Researcher: How does a small protein grip a surface where oily side chains sit among charges of both signs? The target is a bacterial ABM domain-containing protein, and the binder is an 81-residue minibinder.

Target sequence: MSAPARPIVVVARWSVPASARAIVLALLPELQRQSLQEPGCLGYEVLHAPQALECIVLIERYRDSAAIEAHRSSTHYSSLVVERIVPLLSSRQVDLLETLD

Starting binder: SSYISVFDARDIMIALTRLGKRLLNEELSIAELRFILLILEKVRESIEIMKREMGMDMEEYEAKLAEVMEMAERRLREAKQ

The two are predicted to dock like this:
């Protein structure tokens, strides 16, 4: 039996000012939908903290680093994330993680 | 991952390339042009953080930013005429 490839987990933490929250939230369903259509995207979850409404957390799973590169090269990343969401954020933190098994 | 800039270097080049193409090829309202200028200001801030925090040579990024910023400012002036 061969060892399976170890997926990469991306945890993105976005801080969204109250003035931009509705706009960002409106964009997330399409971003999630298109990201999940990528062959190498294994999961794309969008979470928020009910007690910290400015905080949005994305948990993304990719088959390998090439899949992350494909995501960052996609039209939906550039048009939704780079051109619309990121300029509205007050801060952004992204961590790339691997499972320990 | 401890980097707090909203744009990383790849996102900067994506933004500058796409915004330049939009400024050349699309009809854009005053509101859209002002939002593009907001994006470009955030890019400038991210470049300054990368220079300070990472010691990166950002000359190519600064040159492209200046080019795209001038395009956007010109379009905004023309749209207000």
């Amino acid at each position: 039996m061969s060892a399976p490839a170890r997926p990469i987990v991306v945890v993105a933490r976005w801080s969204v000012p109250a003035s931009a929250r509705a706009i960002v939230l409106a964009l997330l369903p399409e971003l999630q939908r298109q990201s999940l259509q990528e062959p190498g995207c294994l999961g794309y979850e969008v979470l928020h903290a009910p007690q910290a409404l400015e905080c949005i957390v994305l948990i993304e799973r990719y088959r390998d680093s090439a899949a992350i590169e494909a995501h960052r090269s996609s039209t939906h990343y550039s048009s939704l994330v780079v051109e619309r969401i990121v300029p509205l954020l007050s801060s952004r933190q992204v961590d790339l993680l691997e499972t320990l098994d | 991952s401890s980097y707090i800039s909203v744009f990383d270097a790849r996102d900067i080049m994506i933004a500058l390339t796409r915004l330049g193409k939009r400024l050349l090829n699309e009809e854009l309202s005053i509101a859209e042009l002002r939002f593009i200028l907001l994006i470009l200001e955030k890019v400038r801030e991210s470049i300054e953080i990368m220079k300070r925090e990472m010691g990166m040579d950002m000359e190519e990024y600064e040159a492209k930013l200046a080019e795209v910023m001038e395009m956007a400012e010109r379009r905004l002036r023309e749209a207000k005429q």

Modeller: It has to cover the oily patches while leaving charged groups a partner or access to water. All structures and binding effects here are computed, not measured. Each trial alters the template, the best binder so far.

Researcher: Binder Phe7, in a loop, touches target Val86 and Pro87, and binder Ile39, on helix 2, meets that same proline. Do Phe7Tyr and Ile39Leu make a better or a worse binder?

Modeller: A worse one, by prediction, so the template stays. The variant cannot be placed reliably, leaving no contacts to explain why such conservative changes hurt.

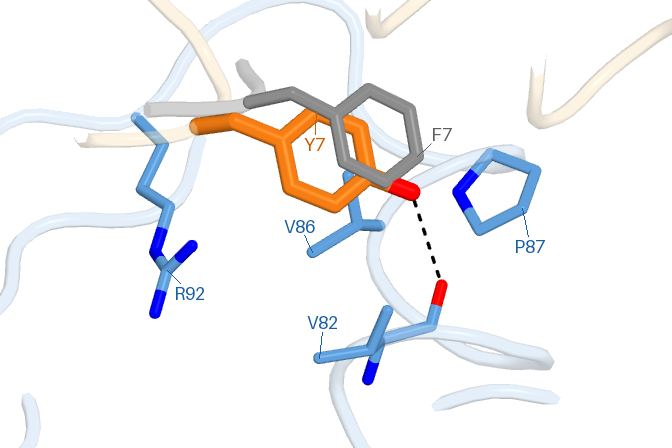
Phe7Tyr near target Val82, Val86 and Pro87, with the old side chain gray, the new one orange and target residues blue. In every panel, a dashed line is a polar contact in that particular model; the text counts only contacts that most of the models share.

Researcher: How do Val6Ser and Arg22Ile affect recognition? Loop residue Val6 lies against target Val86, Leu89 and Ser91, with a backbone hydrogen bond to Arg92. On binder helix 1, Arg22 forms a salt bridge with target Glu83.

Modeller: Predicted recognition suffers, and neither change is kept. The bound arrangement is uncertain, but serine offers less nonpolar surface and isoleucine cannot form a salt bridge, so either could contribute.

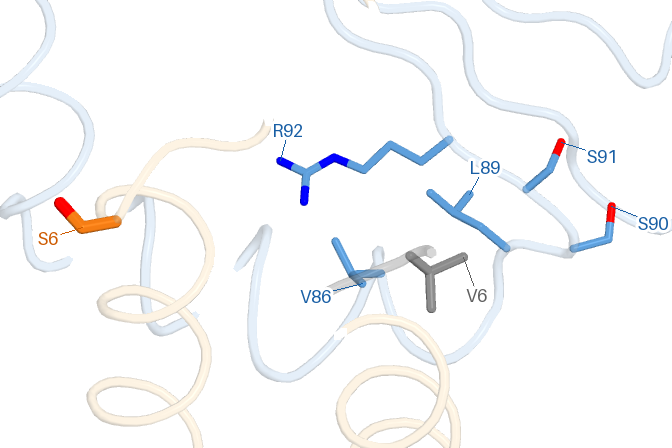
Val6Ser laid onto the template's pose, near target Val86, Leu89 and Ser91.

Researcher: On binder helix 1, Asp11 hydrogen-bonds to target Tyr77, touches Val82 and pairs with Arg92. What happens to affinity with Asp11Phe, plus Ile39Tyr beside target Pro87?

Modeller: Computed affinity falls, and the template stands. No dependable structure emerges. Phenylalanine gives up aspartate's polar bonds, and either new ring may be hard to accommodate.

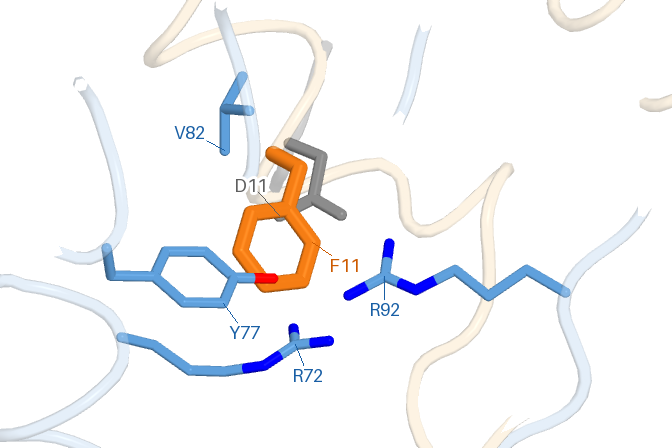
Asp11Phe laid onto the template's pose, near target Arg72, Tyr77 and Arg92.

Researcher: Would Ser1Phe and Phe35Leu compromise the hold? The binder's terminal Ser1 only grazes target Val94 and Asp95, while its helix 2 residue Phe35 rests against target Leu88.

Modeller: Yes, a weaker hold is predicted, so both are dropped. The new contacts are unclear, though leucine might cover the target less fully than the ring.

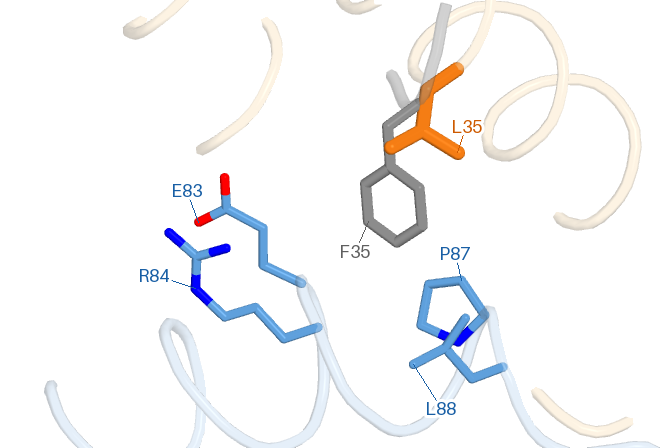
Phe35Leu near target Pro87 and Leu88.

Researcher: Is the binder better or worse with Val6Leu and Phe7Tyr? Both original loop residues touch target Val86.

Modeller: Far better in the predictions, and this becomes the template. Leu6 lies against target Leu89 and Ser91 and keeps the backbone bond to Arg92. Binder Tyr7 touches target Val82 and Val86 and hydrogen-bonds to the Val82 backbone. Elsewhere, binder Asp11, Ile14 and Phe35 gain contacts with target Arg72, Tyr77 and Pro87, respectively. Leucine's reach and tyrosine's hydroxyl may seat the loop together. Tyrosine also appears in the unfavorable pair with Ile39Leu, so it does not guarantee a gain.

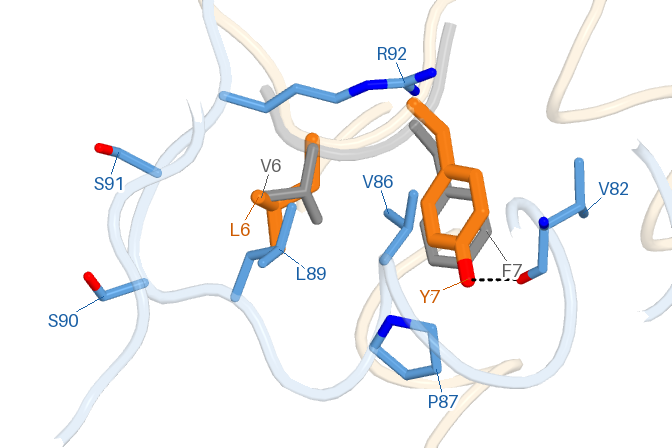
Val6Leu and Phe7Tyr near target Val82, Val86, Leu89, Ser91 and Arg92.

Researcher: Arg10, on binder helix 1, pairs with target Glu69 and hydrogen-bonds to Ser73, but lies against the target's positive Arg72. Binder Arg75, on helix 3, has no lasting target contact. What do Arg10Glu and Arg75Gln do to recognition?

Modeller: Modelled recognition suffers, so both arginines stay. Glu10 forms a salt bridge with target Arg72 but loses the links to Glu69 and Ser73. Reversing the charge may simply exchange one repulsive neighbor for another.

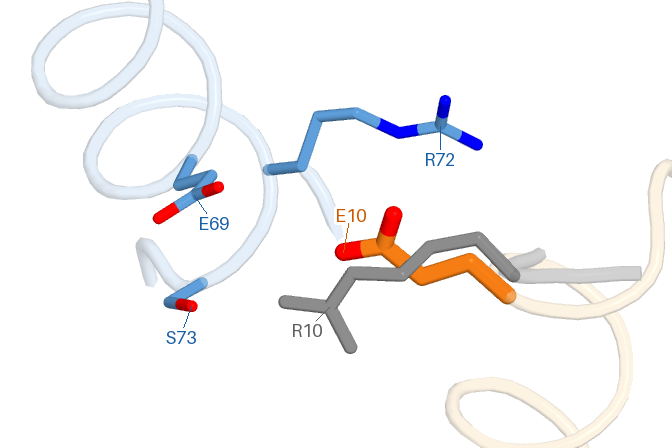
Arg10Glu near target Glu69, Arg72 and Ser73.

Researcher: How does affinity respond to Leu6Gln and Lys42Phe? Leu6 contacts target Leu89 and Ser91, and Lys42, on binder helix 2, touches target Pro87.

Modeller: Predicted affinity falls sharply, and the template is unchanged. With no trustworthy placement, I can only suggest that glutamine is too polar for leucine's spot, or that the ring fits poorly beside the proline.

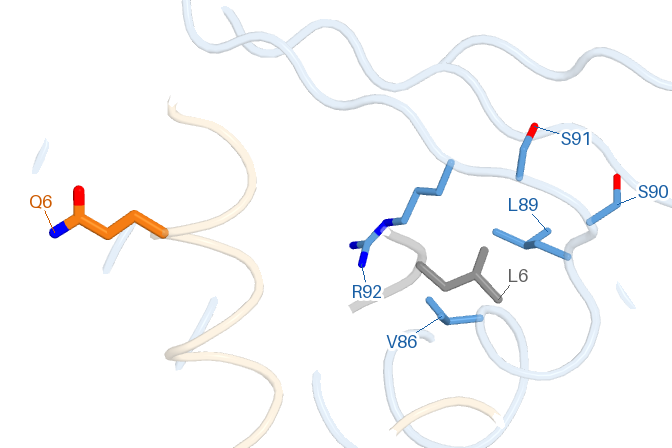
Leu6Gln laid onto the template's pose, near target Leu89, Ser91 and Arg92.

Researcher: Would Arg10Gln and Arg34Glu loosen the hold? Arg10 sits by target Glu69 and Arg72, while Arg34, on binder helix 2, makes no consistent contact.

Modeller: Unlikely; the hold is predicted to tighten, and both enter the template. Gln10 hydrogen-bonds to target Glu69 and Arg72 alike. A neutral amide donates and accepts hydrogen bonds, which plausibly suits these opposite charges, though Arg34Glu may contribute too.

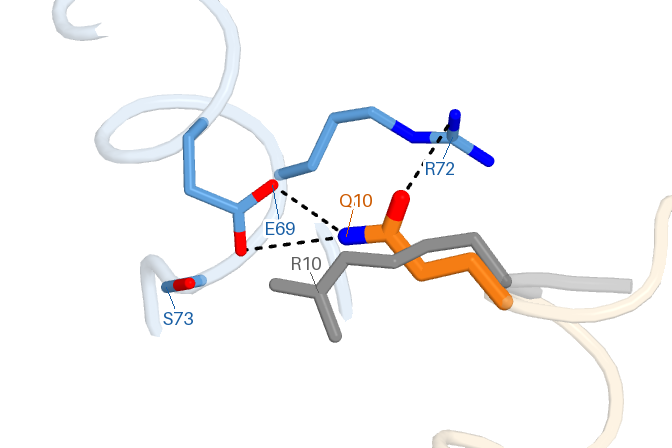
Arg10Gln near target Glu69, Arg72 and Ser73.

Researcher: In the binder's loop, Tyr7 bonds to the backbone of target Val82, and Asp8 pairs with target Arg72. Do Tyr7Glu and Asp8Ser improve or worsen the binder?

Modeller: It is predicted to be far worse, so neither is kept. Its position on the target is unresolved, but losing an aromatic ring and a salt-bridging aspartate could unseat the loop.

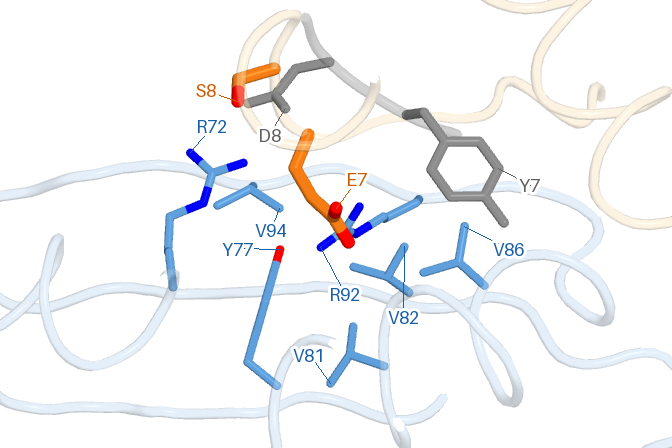
Tyr7Glu and Asp8Ser laid onto the template's pose, near target Arg72, Val82 and Val86.

Researcher: What about recognition with Leu6Met and Ile39Lys? Leu6 meets target Leu89 and Ser91, and binder Ile39 now touches target Glu83 as well as Pro87.

Modeller: Computed recognition suffers badly, and the template stays. There is no reliable arrangement to inspect. Both replacements are more flexible, and lysine brings charge to a largely nonpolar contact, so either may be costly.

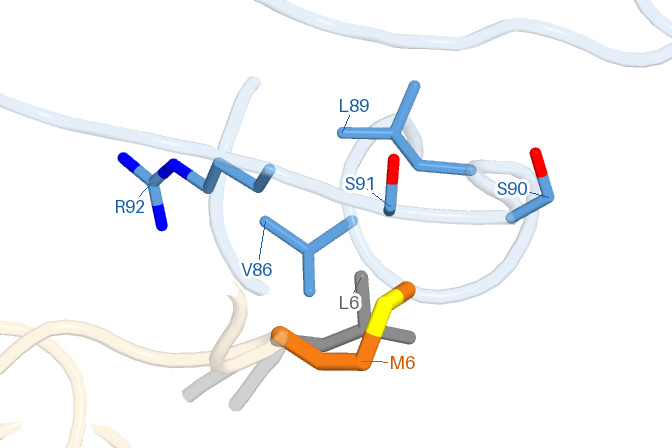
Leu6Met near target Leu89, Ser91 and Arg92.

Researcher: On binder helix 2, Leu38 has no persistent target contact, unlike its neighbor Ile39 at target Glu83 and Pro87. Where does affinity go with Leu38Glu and Ile39Gln?

Modeller: Steeply down, by prediction, so both are discarded. Gln39 still touches target Pro87 but no longer Glu83, and binder Glu38 finds no steady partner. Binder Tyr7 and Gln10 lose their hydrogen bonds to target Val82 and Arg72, respectively. Despite a new backbone bond from binder Tyr3 to target Val94, making this stretch polar seems to disturb the wider fit.

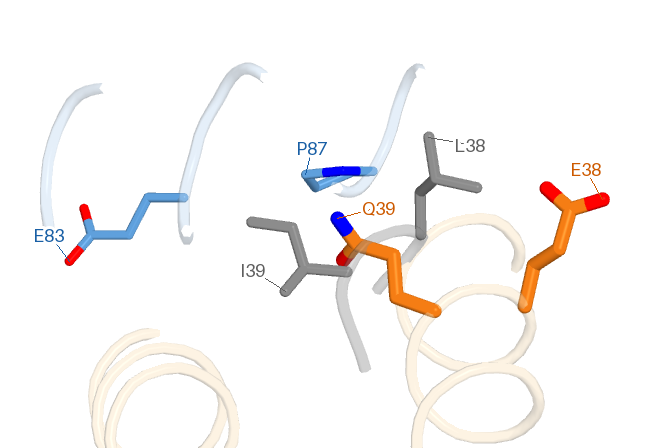
Leu38Glu and Ile39Gln near target Glu83 and Pro87.

Researcher: Would Leu6Ile and Gln10Arg compromise the hold? The leucine contacts target Leu89 and Ser91, and the glutamine bridges target Glu69 and Arg72.

Modeller: Yes, the modelled hold weakens, and the template stands. Ile6 touches target Val86 instead of Leu89. Binder Arg10 recovers its salt bridge with target Glu69, along with the like charge of Arg72 nearby. Both the altered branching and that repulsion could matter.

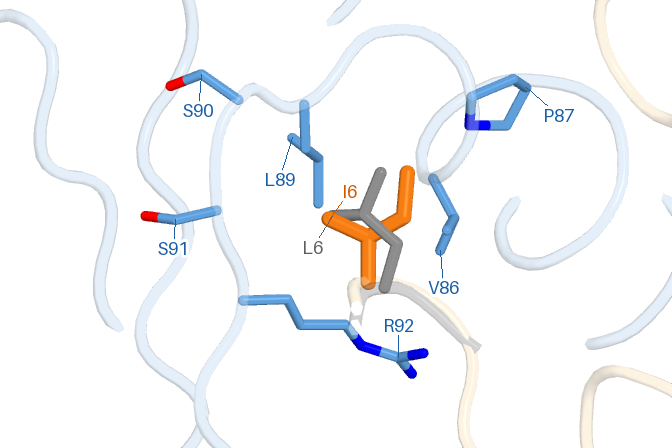
Leu6Ile near target Val86, Leu89 and Ser91.

Researcher: Binder loop residue Ser5 only brushes target Arg92, and Met13, on binder helix 1, has no regular contact. Better or worse with Ser5Pro and Met13Asn?

Modeller: Better, as predicted, and both join the template. Pro5 remains marginal to the interface and Asn13 has no steady target partner, although binder Leu6 now also leans against target Arg92. The contacts explain little. Proline might stiffen the loop, but its effect cannot be separated from asparagine's.

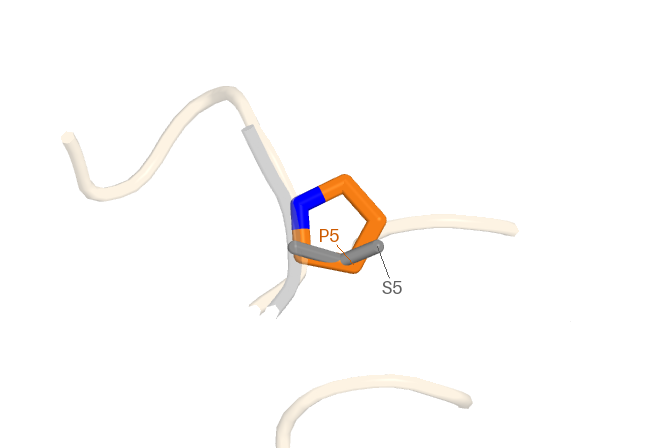
Ser5Pro, with no target residue close enough to be drawn.

Researcher: Binder Asp11 pairs with target Arg72 and Arg92 and hydrogen-bonds to Tyr77. How does recognition fare with Asp11Ile, plus Ile39Lys at the contact with target Glu83 and Pro87?

Modeller: It suffers greatly in the predictions, so neither is retained. Ile11 touches target Tyr77, Val82 and Val86, while binder Lys39 meets target Pro87 and bonds to the Glu83 backbone. Binder Tyr7 loses target Val82, and binder Asp8 switches from target Arg72 to Arg92. Added nonpolar contact apparently cannot replace the polar network, though lysine may share the blame.

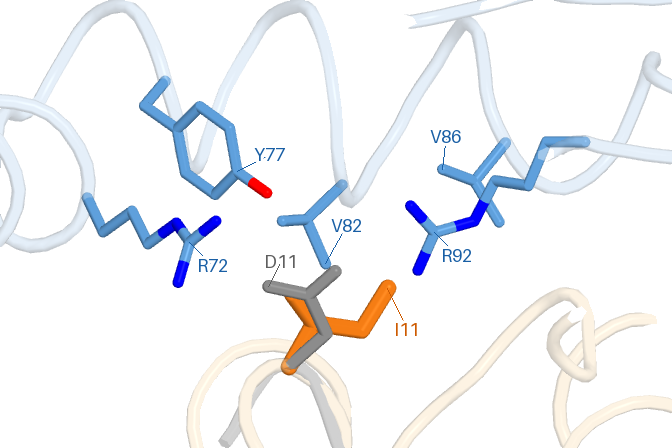
Asp11Ile near target Arg72, Tyr77, Val82 and Arg92.

Researcher: What happens to affinity with Asp11Glu and Arg18Phe? Asp11 links those same target arginines, and Arg18, on binder helix 1, forms a salt bridge with target Glu83.

Modeller: Expected affinity falls, leaving the template as it is. Glu11 keeps aspartate's polar partners, while Phe18 touches target Ser78 and Glu83 without a salt bridge. That missing charge pair is a plausible cause, but the longer glutamate may also shift the helix, since binder Ile14 loses contact with target Tyr77.

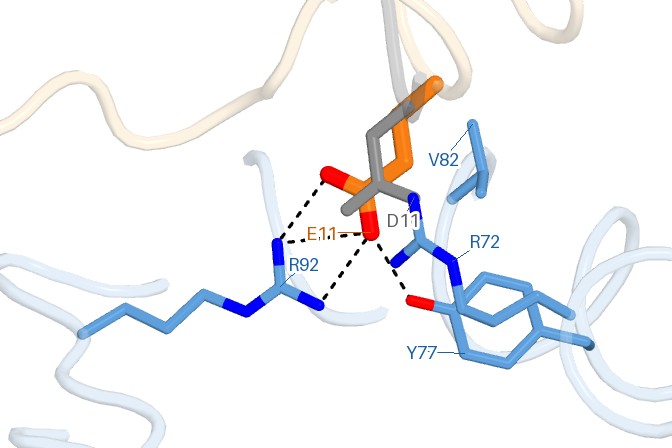
Asp11Glu near target Arg72, Tyr77 and Arg92.

Researcher: Binder Arg18 and Arg22 both pair with target Glu83. Would Arg18Lys and Arg22Gln weaken the hold?

Modeller: Yes, that is the prediction, and both arginines remain. Lys18 keeps the salt bridge and hydrogen-bonds to target Ser78 and Ser79, but binder Gln22 hardly reaches the glutamate. Losing the charge at position 22 may outweigh those added bonds.

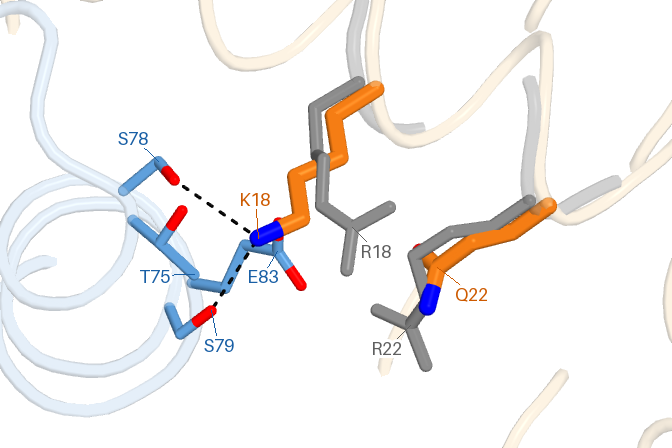
Arg18Lys and Arg22Gln near target Ser78, Ser79 and Glu83.

Researcher: Which design is best overall?

Modeller: The one carrying Ser5Pro, Val6Leu, Phe7Tyr, Arg10Gln, Met13Asn and Arg34Glu. It is predicted to bind far better than the start, with a confidently modelled interface.

Its sequence: SSYIPLYDAQDINIALTRLGKRLLNEELSIAELEFILLILEKVRESIEIMKREMGMDMEEYEAKLAEVMEMAERRLREAKQ

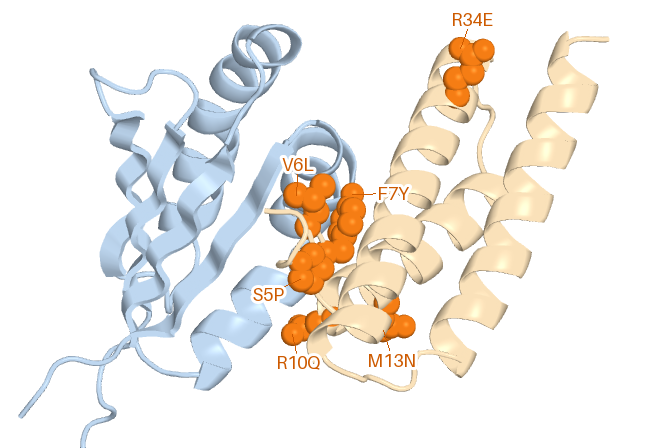
The whole final complex, with the target pale blue, the binder pale orange and side chains that differ from the start as orange spheres.

Researcher: So what does this target want from a binder?

Modeller: Since the changes come in pairs, individual preferences are inferences. In the binder's loop, the predictions favor leucine at position 6 against target Leu89 and Ser91, and tyrosine at 7 bonding to the backbone of target Val82, perhaps helped by proline at 5.

Among polar contacts, they favor aspartates at binder positions 8 and 11 facing the target's Arg72 and Arg92 patch, neutral glutamine at 10 between target Glu69 and Arg72, and arginines at 18 and 22 for target Glu83. Nonpolar cover comes from binder Ile14 over target Tyr77 and Val82, and binder Phe35 and Ile39 around target Pro87 and Leu88.

They argue against swapping the binder's salt bridges for oily contacts, putting either charge at position 10, or making positions 6 and 39 polar. At those two positions, even exchanging leucine and isoleucine accompanies weaker predicted binding, so shape appears to matter as well as oiliness.